An arginine projects from a helix of the archaeal KEOPS complex Pcc1-like subunit, close to an exposed strand edge and a patch of hydrophobic side chains. This protein is the target, and the binder is a nanobody. All structures and changes in binding reported here are predicted, not measured.

Target sequence: MAGALEANSTIELTFRNFETARIVHDSLKPEELLPKGTRVEVKINLRKNNLSLDINAKDTAALRATINSFLRWVAVARDMTKV

Starting binder: QVQLQESGGGLVQAGGSLRLSCAASGGTSSLNVMAWFRQAPGKAREFAAGILLAIGDTDYEDSVKGRFTISRDNAKNTMYLQMNSLKPEDTAVYYCAASSVINIDDRRIASDYAYWGKGTQVTVSS

Predicted starting complex, target first:
Amino acid sequence: MAGALEANSTIELTFRNFETARIVHDSLKPEELLPKGTRVEVKINLRKNNLSLDINAKDTAALRATINSFLRWVAVARDMTKV
Amino acid sequence: QVQLQESGGGLVQAGGSLRLSCAASGGTSSLNVMAWFRQAPGKAREFAAGILLAIGDTDYEDSVKGRFTISRDNAKNTMYLQMNSLKPEDTAVYYCAASSVINIDDRRIASDYAYWGKGTQVTVSS
């Protein structure tokens, strides 16, 4: 039955350097603190060049949508660090 | 420990098709990305095709786009590369690669992949 967070994934991202990873992390961190409804929980952790996204969602559709949204935002944030 | 085993290589005439398989075993639930790399004689290993396992997003090197199709079985432990319209320049050892870490800047860098198969030879004759 529905009602609990039933789908989860951990996505690990690596960047070519810490500066890029930190900028992307800082751009995404407010999304972790601002609930976007009750269907998804996201934790974002930065460690050197690596950004870890820990995603728990109500179902696989919500999980997939969240992964897609975050990967797009990561790409946008990374592109903003390029000159 | 993740182990990858390729199969399906062989000799084929130009214009022909081959389907490569990569069976993954051990610790596979931690994998987030898989790819096919190839190495022609005297050349560096180069990216051919890749797939993000969670969402099925694919990436293809320009020279194979439209001819090669990467996919994953319903069982999720086997990745495939369907190679159509093969050309002599496709001749190479094809390697299956996998990792738990996605390089968001460039998914085509071989050194970012933690696990590798032993490779399977594909030879395309003119």
């Amino acid at each position: 039955m529905a009602g609990a967070l039933e789908a989860n994934s951990t996505i690990e991202l690596t960047f070519r350097n810490f500066e890029t990873a930190r900028i992307v992390h800082d751009s995404l961190k407010p999304e972790e603190l601002l609930p976007k409804g009750t269907r998804v929980e996201v934790k974002i952790n930065l460690r050197k060049n690596n950004l870890s996204l820990d995603i728990n969602a109500k179902d696989t559709a919500a999980l997939r949508a969240t992964i897609n949204s975050f990967l797009r935002w990561v790409a946008v944030a990374r592109d903003m660090t390029k000159v | 420990q993740v182990q990858l085993q390729e199969s399906g290589g062989g000799l084929v005439q130009a214009g022909g098709s081959l389907r490569l398989s990569c069976a993954a075993s051990g610790g596979t639930s931690s994998l987030n990305v898989m790819a096919w790399f190839r190495q022609a004689p005297g050349k560096a290993r180069e990216f051919a095709a890749g797939i993000l396992l969670a969402i099925g997003d694919t990436d293809y090197e320009d020279s194979v786009k439209g001819r090669f199709t990467i996919s994953r079985d319903n069982a999720k432990n086997t990745m495939y590369l369907q190679m159509n319209s093969l050309k002599p320049e496709d001749t190479a050892v094809y390697y299956c690669a996998a990792s738990s870490v996605i390089n968001i800047d460039d998914r085509r860098i071989a050194s970012d992949y933690a696990y590798w198969g032993k490779g399977t030879q594909v030879t395309v004759s003119s």

Numbering runs sequentially along each chain, not by an antibody scheme. In the binder's CDR3, Ile102 and Ile104 pair backbone to backbone with the target strand at Glu12 and Thr14, while Asp105 forms a salt bridge with that arginine, target Arg78. Each variant is made from, and compared with, the baseline, meaning the best design so far.

The predicted effect of Leu52Asp on binding is a reduction. In CDR2, Leu52 only grazes target Leu71, and the variant cannot be placed reliably on the target. A charge beside that hydrophobic side chain may be costly.

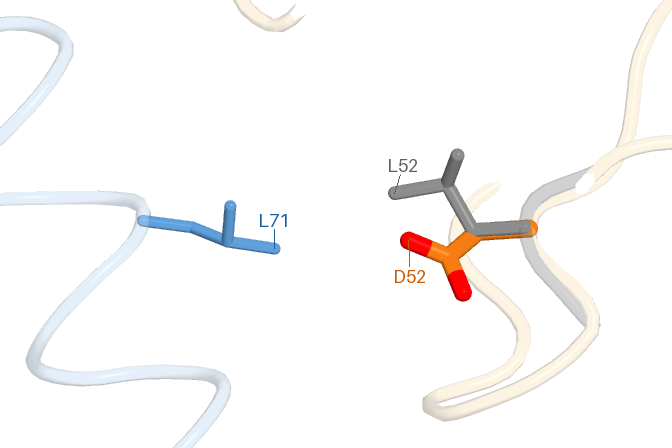
Leu52Asp overlaid on the earlier pose near target Leu71, with the old side chain gray, the new one orange and the target blue. These views use one predicted model apiece and draw its polar contacts as dashes; only those that persist from model to model count as bonds in the text.

In this model, Asn32Asp with Asp105Ser leaves the nanobody worse at binding. Asn32 in CDR1 hydrogen-bonds to the backbone of target Thr10, and binder Asp105 to that of target Arg16. The variant has no dependable pose. Losing either the amide donor or the salt bridge could be responsible.

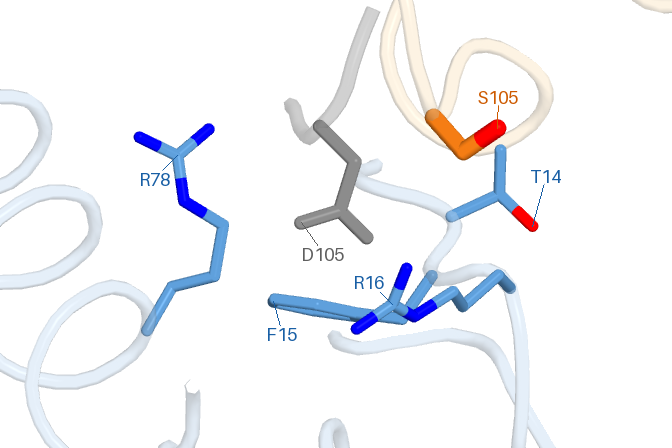
Asp105Ser overlaid on the earlier pose, near target Arg16 and Arg78.

With Val33Leu and Asp105Thr, predicted binding is diminished. Val33 in CDR1 has no lasting target contact, so the lost charge at binder position 105 is the likelier cause, though no clear pose emerges to confirm it.

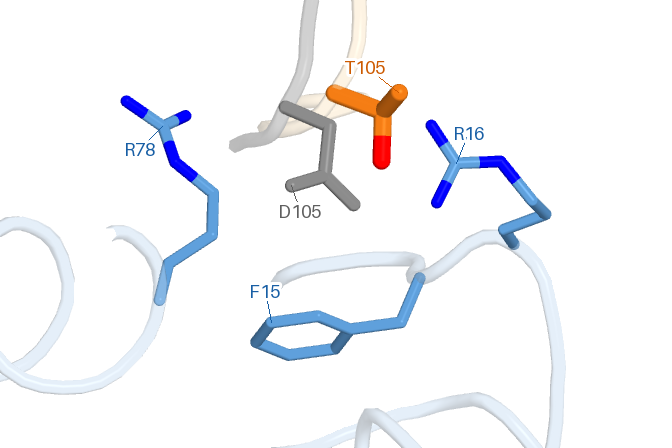
Asp105Thr beside target Phe15, Arg16 and Arg78.

As computed, Val101Tyr appears to compromise binding. Val101 in CDR3 rests against target Glu12 and Thr14. The variant's placement is uncertain, but an aromatic ring may be too bulky so near the paired strands.

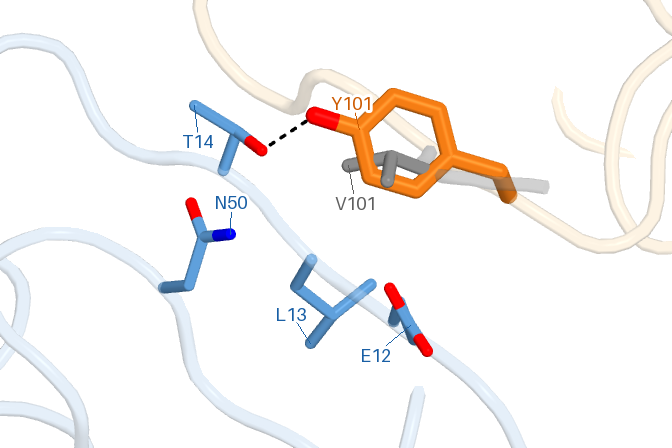
Val101Tyr beside target Glu12, Leu13, Thr14 and Asn50.

The predicted effect of Ile55Asn is an improvement. Ile55 in CDR2 lies against target Ile67, whereas the asparagine meets target Asn68 on the same helix. An amide plausibly suits this polar neighbour better. The variant becomes the baseline.

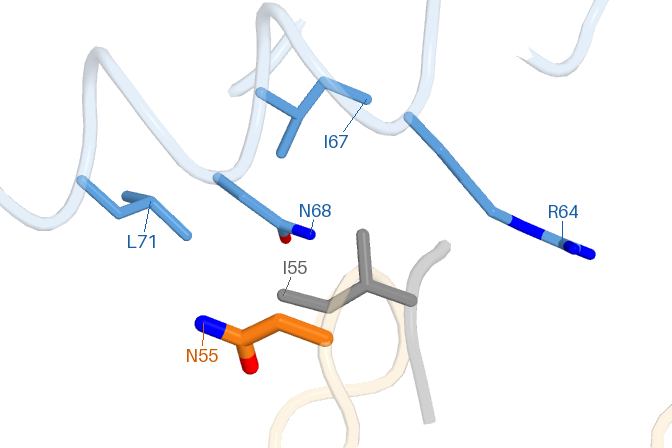
Ile55Asn beside target Arg64, Ile67, Asn68 and Leu71.

In this model, Ile102Gln, Ile104Val and Asp105Glu together leave binding far worse. In the baseline, binder Ile102 covers target Leu13, Ile104 meets target Phe15 and Val74, and Asp105 pairs with target Arg78. No reliable pose remains. A polar glutamine against leucine is one suspect, and the longer reach of glutamate is another.

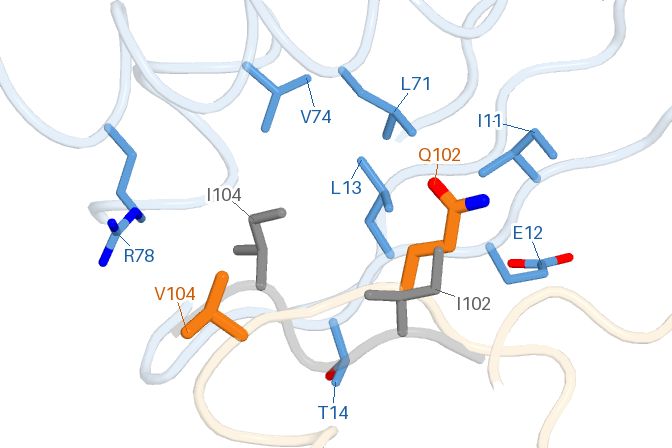
Ile102Gln and Ile104Val overlaid on the earlier pose, near target Leu13, Thr14 and Val74.

With Ile102Met and Asn103Ser, predicted binding is greatly diminished. The original CDR3 residues touch target Leu13 and Thr14 respectively, and the new contacts cannot be read with confidence. Flexible methionine may support the strand less well than branched isoleucine, though the serine could also contribute.

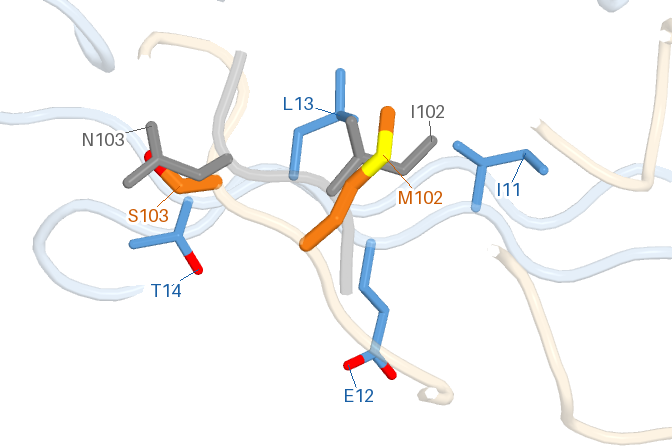
Ile102Met and Asn103Ser along target Ile11 to Thr14.

As computed, Ala54Asn with Ile104Pro appears to compromise binding severely. Ala54 in CDR2 sits against target Ile67, and binder Ile104 shares a backbone hydrogen bond with target Thr14. The variant finds no settled position. Proline lacks a backbone NH and probably disrupts the pairing, while asparagine may crowd the helix.

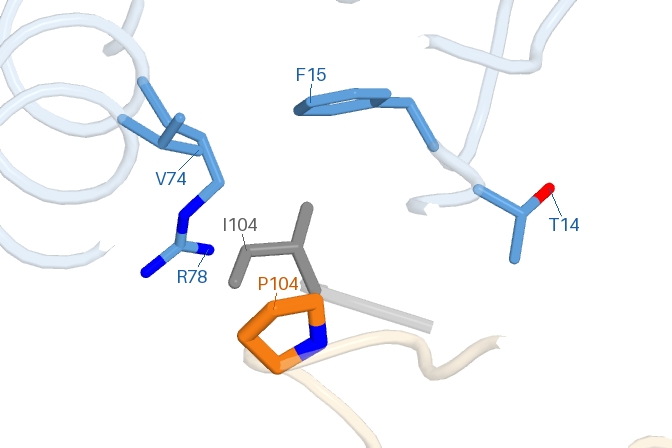
Ile104Pro overlaid on the earlier pose, near target Thr14, Phe15 and Val74.

The predicted effect of Ile102Val with Asp105Lys is a large reduction. Valine offers target Leu13 less surface, and lysine puts a positive charge where aspartate pairs with target Arg78. Repulsion is a reasonable inference, although there is no trustworthy pose to show it.

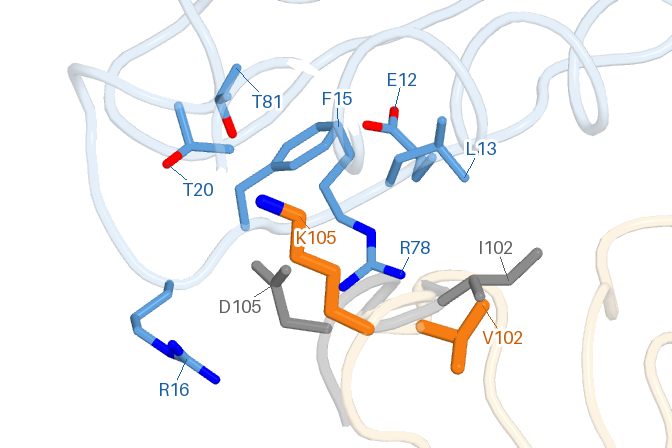
Ile102Val and Asp105Lys overlaid on the earlier pose, near target Leu13, Arg16 and Arg78.

In this model, Asp105Thr alone leaves the nanobody far worse at binding. The aspartate contacts both target Arg16 and Arg78, and without it the complex is no longer well defined. This variant isolates the position, and suggests that a neutral hydroxyl cannot replace a carboxylate between these arginines.

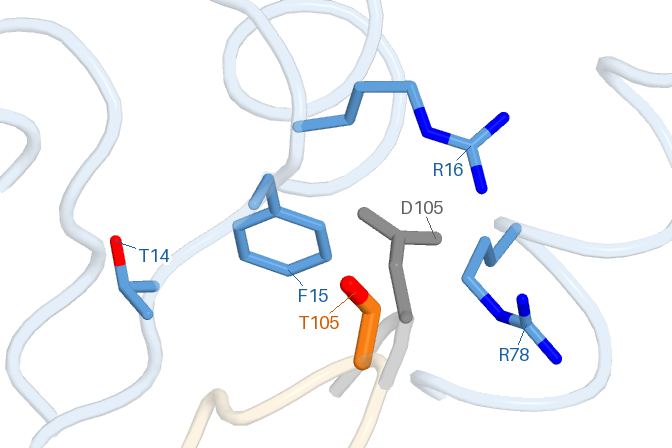
Asp105Thr overlaid on the earlier pose, near target Arg16 and Arg78.

With Asn32Gln and Ile104Val, predicted binding is greatly enhanced. The longer glutamine keeps the contacts with target Thr10 and Ile11, and now also lies against target Glu12 and hydrogen-bonds to its backbone. The valine retains target Thr14, Phe15 and Val74, and adds contacts with target Leu13 and Arg78, including a hydrogen bond from its own backbone to the arginine. A smaller side chain may let the loop seat more closely, but neither substitution can be credited alone. Both enter the baseline. Ile104Val also belongs to the earlier losing triple, a reminder that a poor combination does not condemn each member.

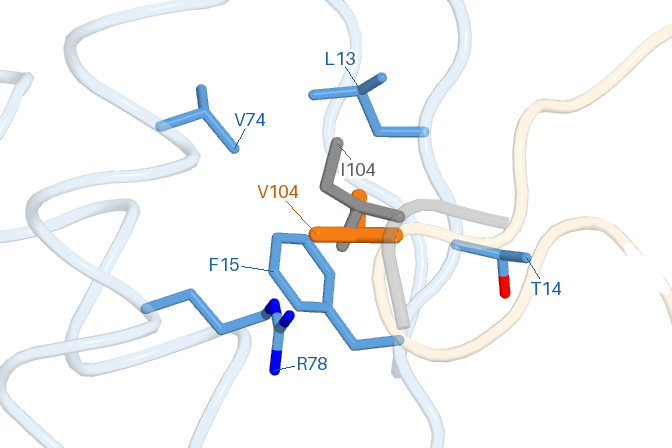
Ile104Val among target Leu13, Thr14, Phe15, Val74 and Arg78.

As computed, Val101Thr with Arg107Trp appears to compromise binding. Where valine simply touches target Thr14, threonine hydrogen-bonds to it and to the backbone of target Glu12 and Thr14. Position 107 in CDR3 makes no lasting contact either way. Binder Asp105 trades its packing against target Arg16 for a salt bridge, and binder Asn103 slips off target Thr14. These contacts do not readily explain the loss.

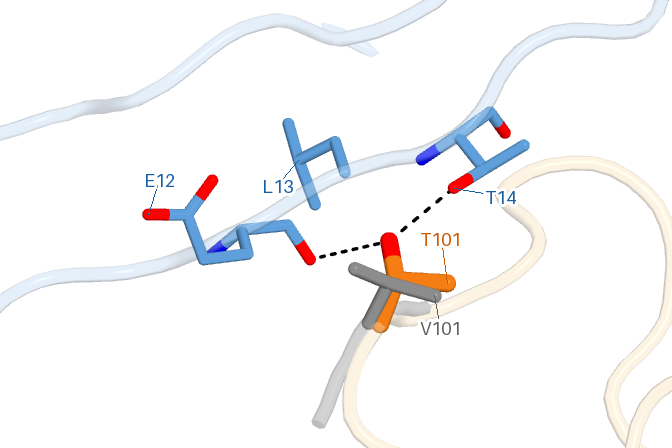
Val101Thr beside target Glu12, Leu13 and Thr14.

The predicted effect of Ser100Lys, Val101Thr and Ile109Pro, all in CDR3, is an improvement. Threonine again hydrogen-bonds to target Glu12 and Thr14. Before and after, binder position 100 only brushes target Glu12, and position 109 has no persistent contact. Binder Val104 shifts its packing from target Val74 to Thr14, Asn103 loosens from target Thr14, and Asp105 loses its hydrogen bond to the target Arg16 backbone. Since threonine makes similar bonds in the previous variant, they cannot be the whole explanation, and lysine's charge or proline's stiffness may matter. All three substitutions are carried forward.

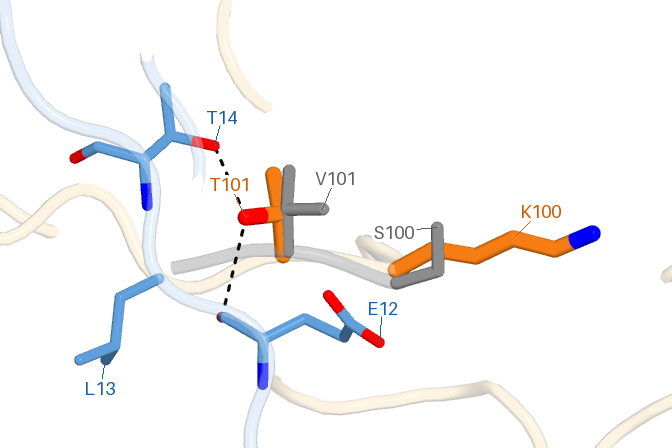
Val101Thr and Ser100Lys beside target Glu12, Leu13 and Thr14.

In this model, Leu52Met, Asn103Thr and Asp105Asn leave binding far worse. Binder Leu52 and Asn103 only skim target Leu71 and Thr14 respectively, whereas Asp105 now forms its salt bridge with target Arg16. The variant cannot be placed with confidence, and the lost charge is again the likeliest cause.

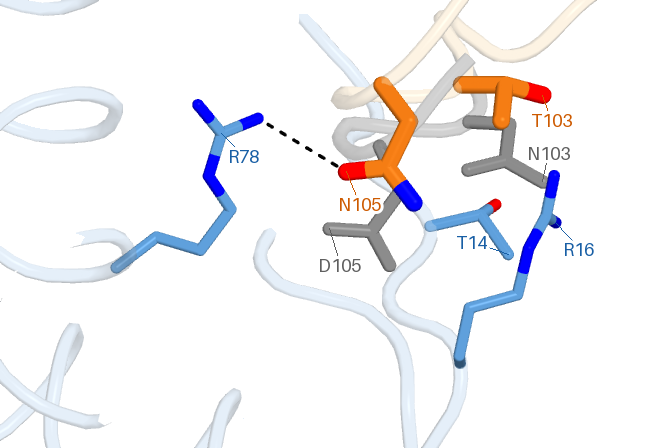
Asp105Asn and Asn103Thr near target Thr14, Arg16 and Arg78.

With Arg107Trp alone, predicted binding is roughly preserved. Neither side chain keeps contact with the target, which fits a neutral result but leaves the earlier loss alongside Val101Thr unexplained. The baseline keeps its arginine.

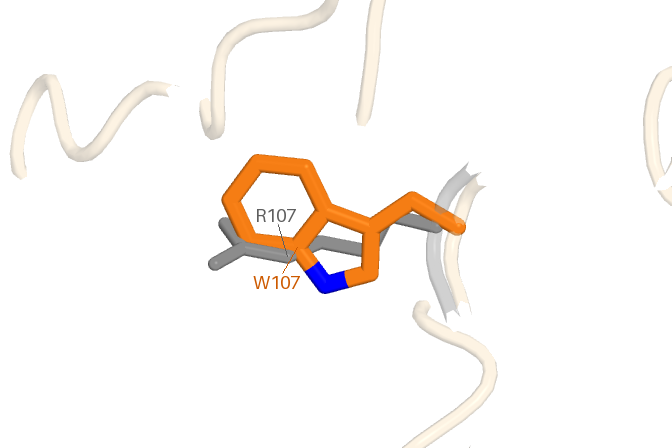
Arg107Trp, with no target residue close enough to be drawn.

As computed, Ala54Ile with Ile102Asn appears to compromise binding severely. Binder Ala54 rests on target Ile67 and Ile102 on target Leu13, and the variant yields no convincing pose. Extra bulk against the helix, a polar group against leucine, or both could account for this.

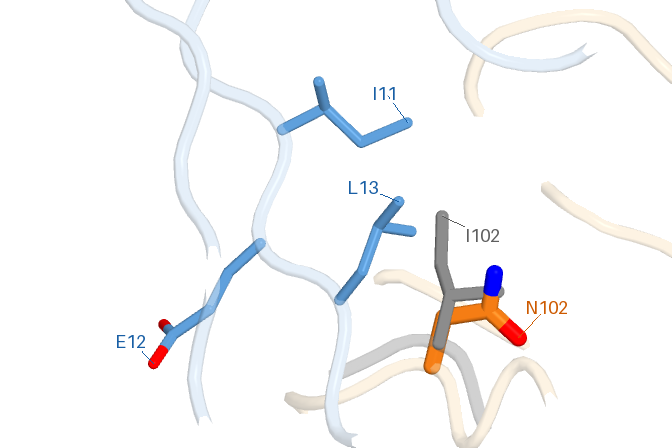
Ile102Asn beside target Ile11, Glu12 and Leu13.

The best design carries Asn32Gln, Ile55Asn, Ser100Lys, Val101Thr, Ile104Val and Ile109Pro. It is predicted to bind far better than the starting nanobody, with moderate confidence in the modelled interface.

Final binder: QVQLQESGGGLVQAGGSLRLSCAASGGTSSLQVMAWFRQAPGKAREFAAGILLANGDTDYEDSVKGRFTISRDNAKNTMYLQMNSLKPEDTAVYYCAASKTINVDDRRPASDYAYWGKGTQVTVSS

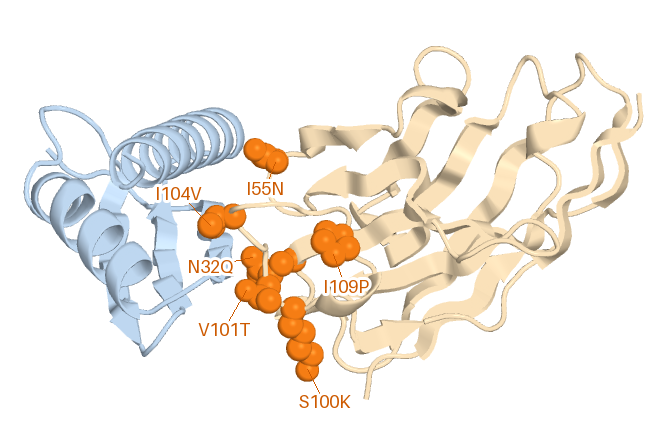
The final complex, with the target pale blue, the binder pale orange and side chains that differ from the start as orange spheres.

The predictions favor a binder whose CDR3 pairs with the target strand from Glu12 to Thr14, with branched hydrophobic residues, Ile102 and Val104, against target Leu13 and Phe15. They favor aspartate at binder position 105, near target Arg16 and Arg78. Every variant replacing Asp105 or Ile102 fares worse, although Ile102 is never changed alone.

Around this core, the predictions favor polar side chains that can hydrogen-bond. Binder Asn55, which bonds to target Asn68 in the final design, is the only gain shown in isolation. Binder Gln32 and Thr101 reach the target strand's backbone, but are supported only in combination. The results argue against aspartate at binder position 52, a bulky ring at 101, and removing or reversing the charge at 105. More tentatively, they also disfavor larger residues at 54, polar ones at 102, and proline at 104.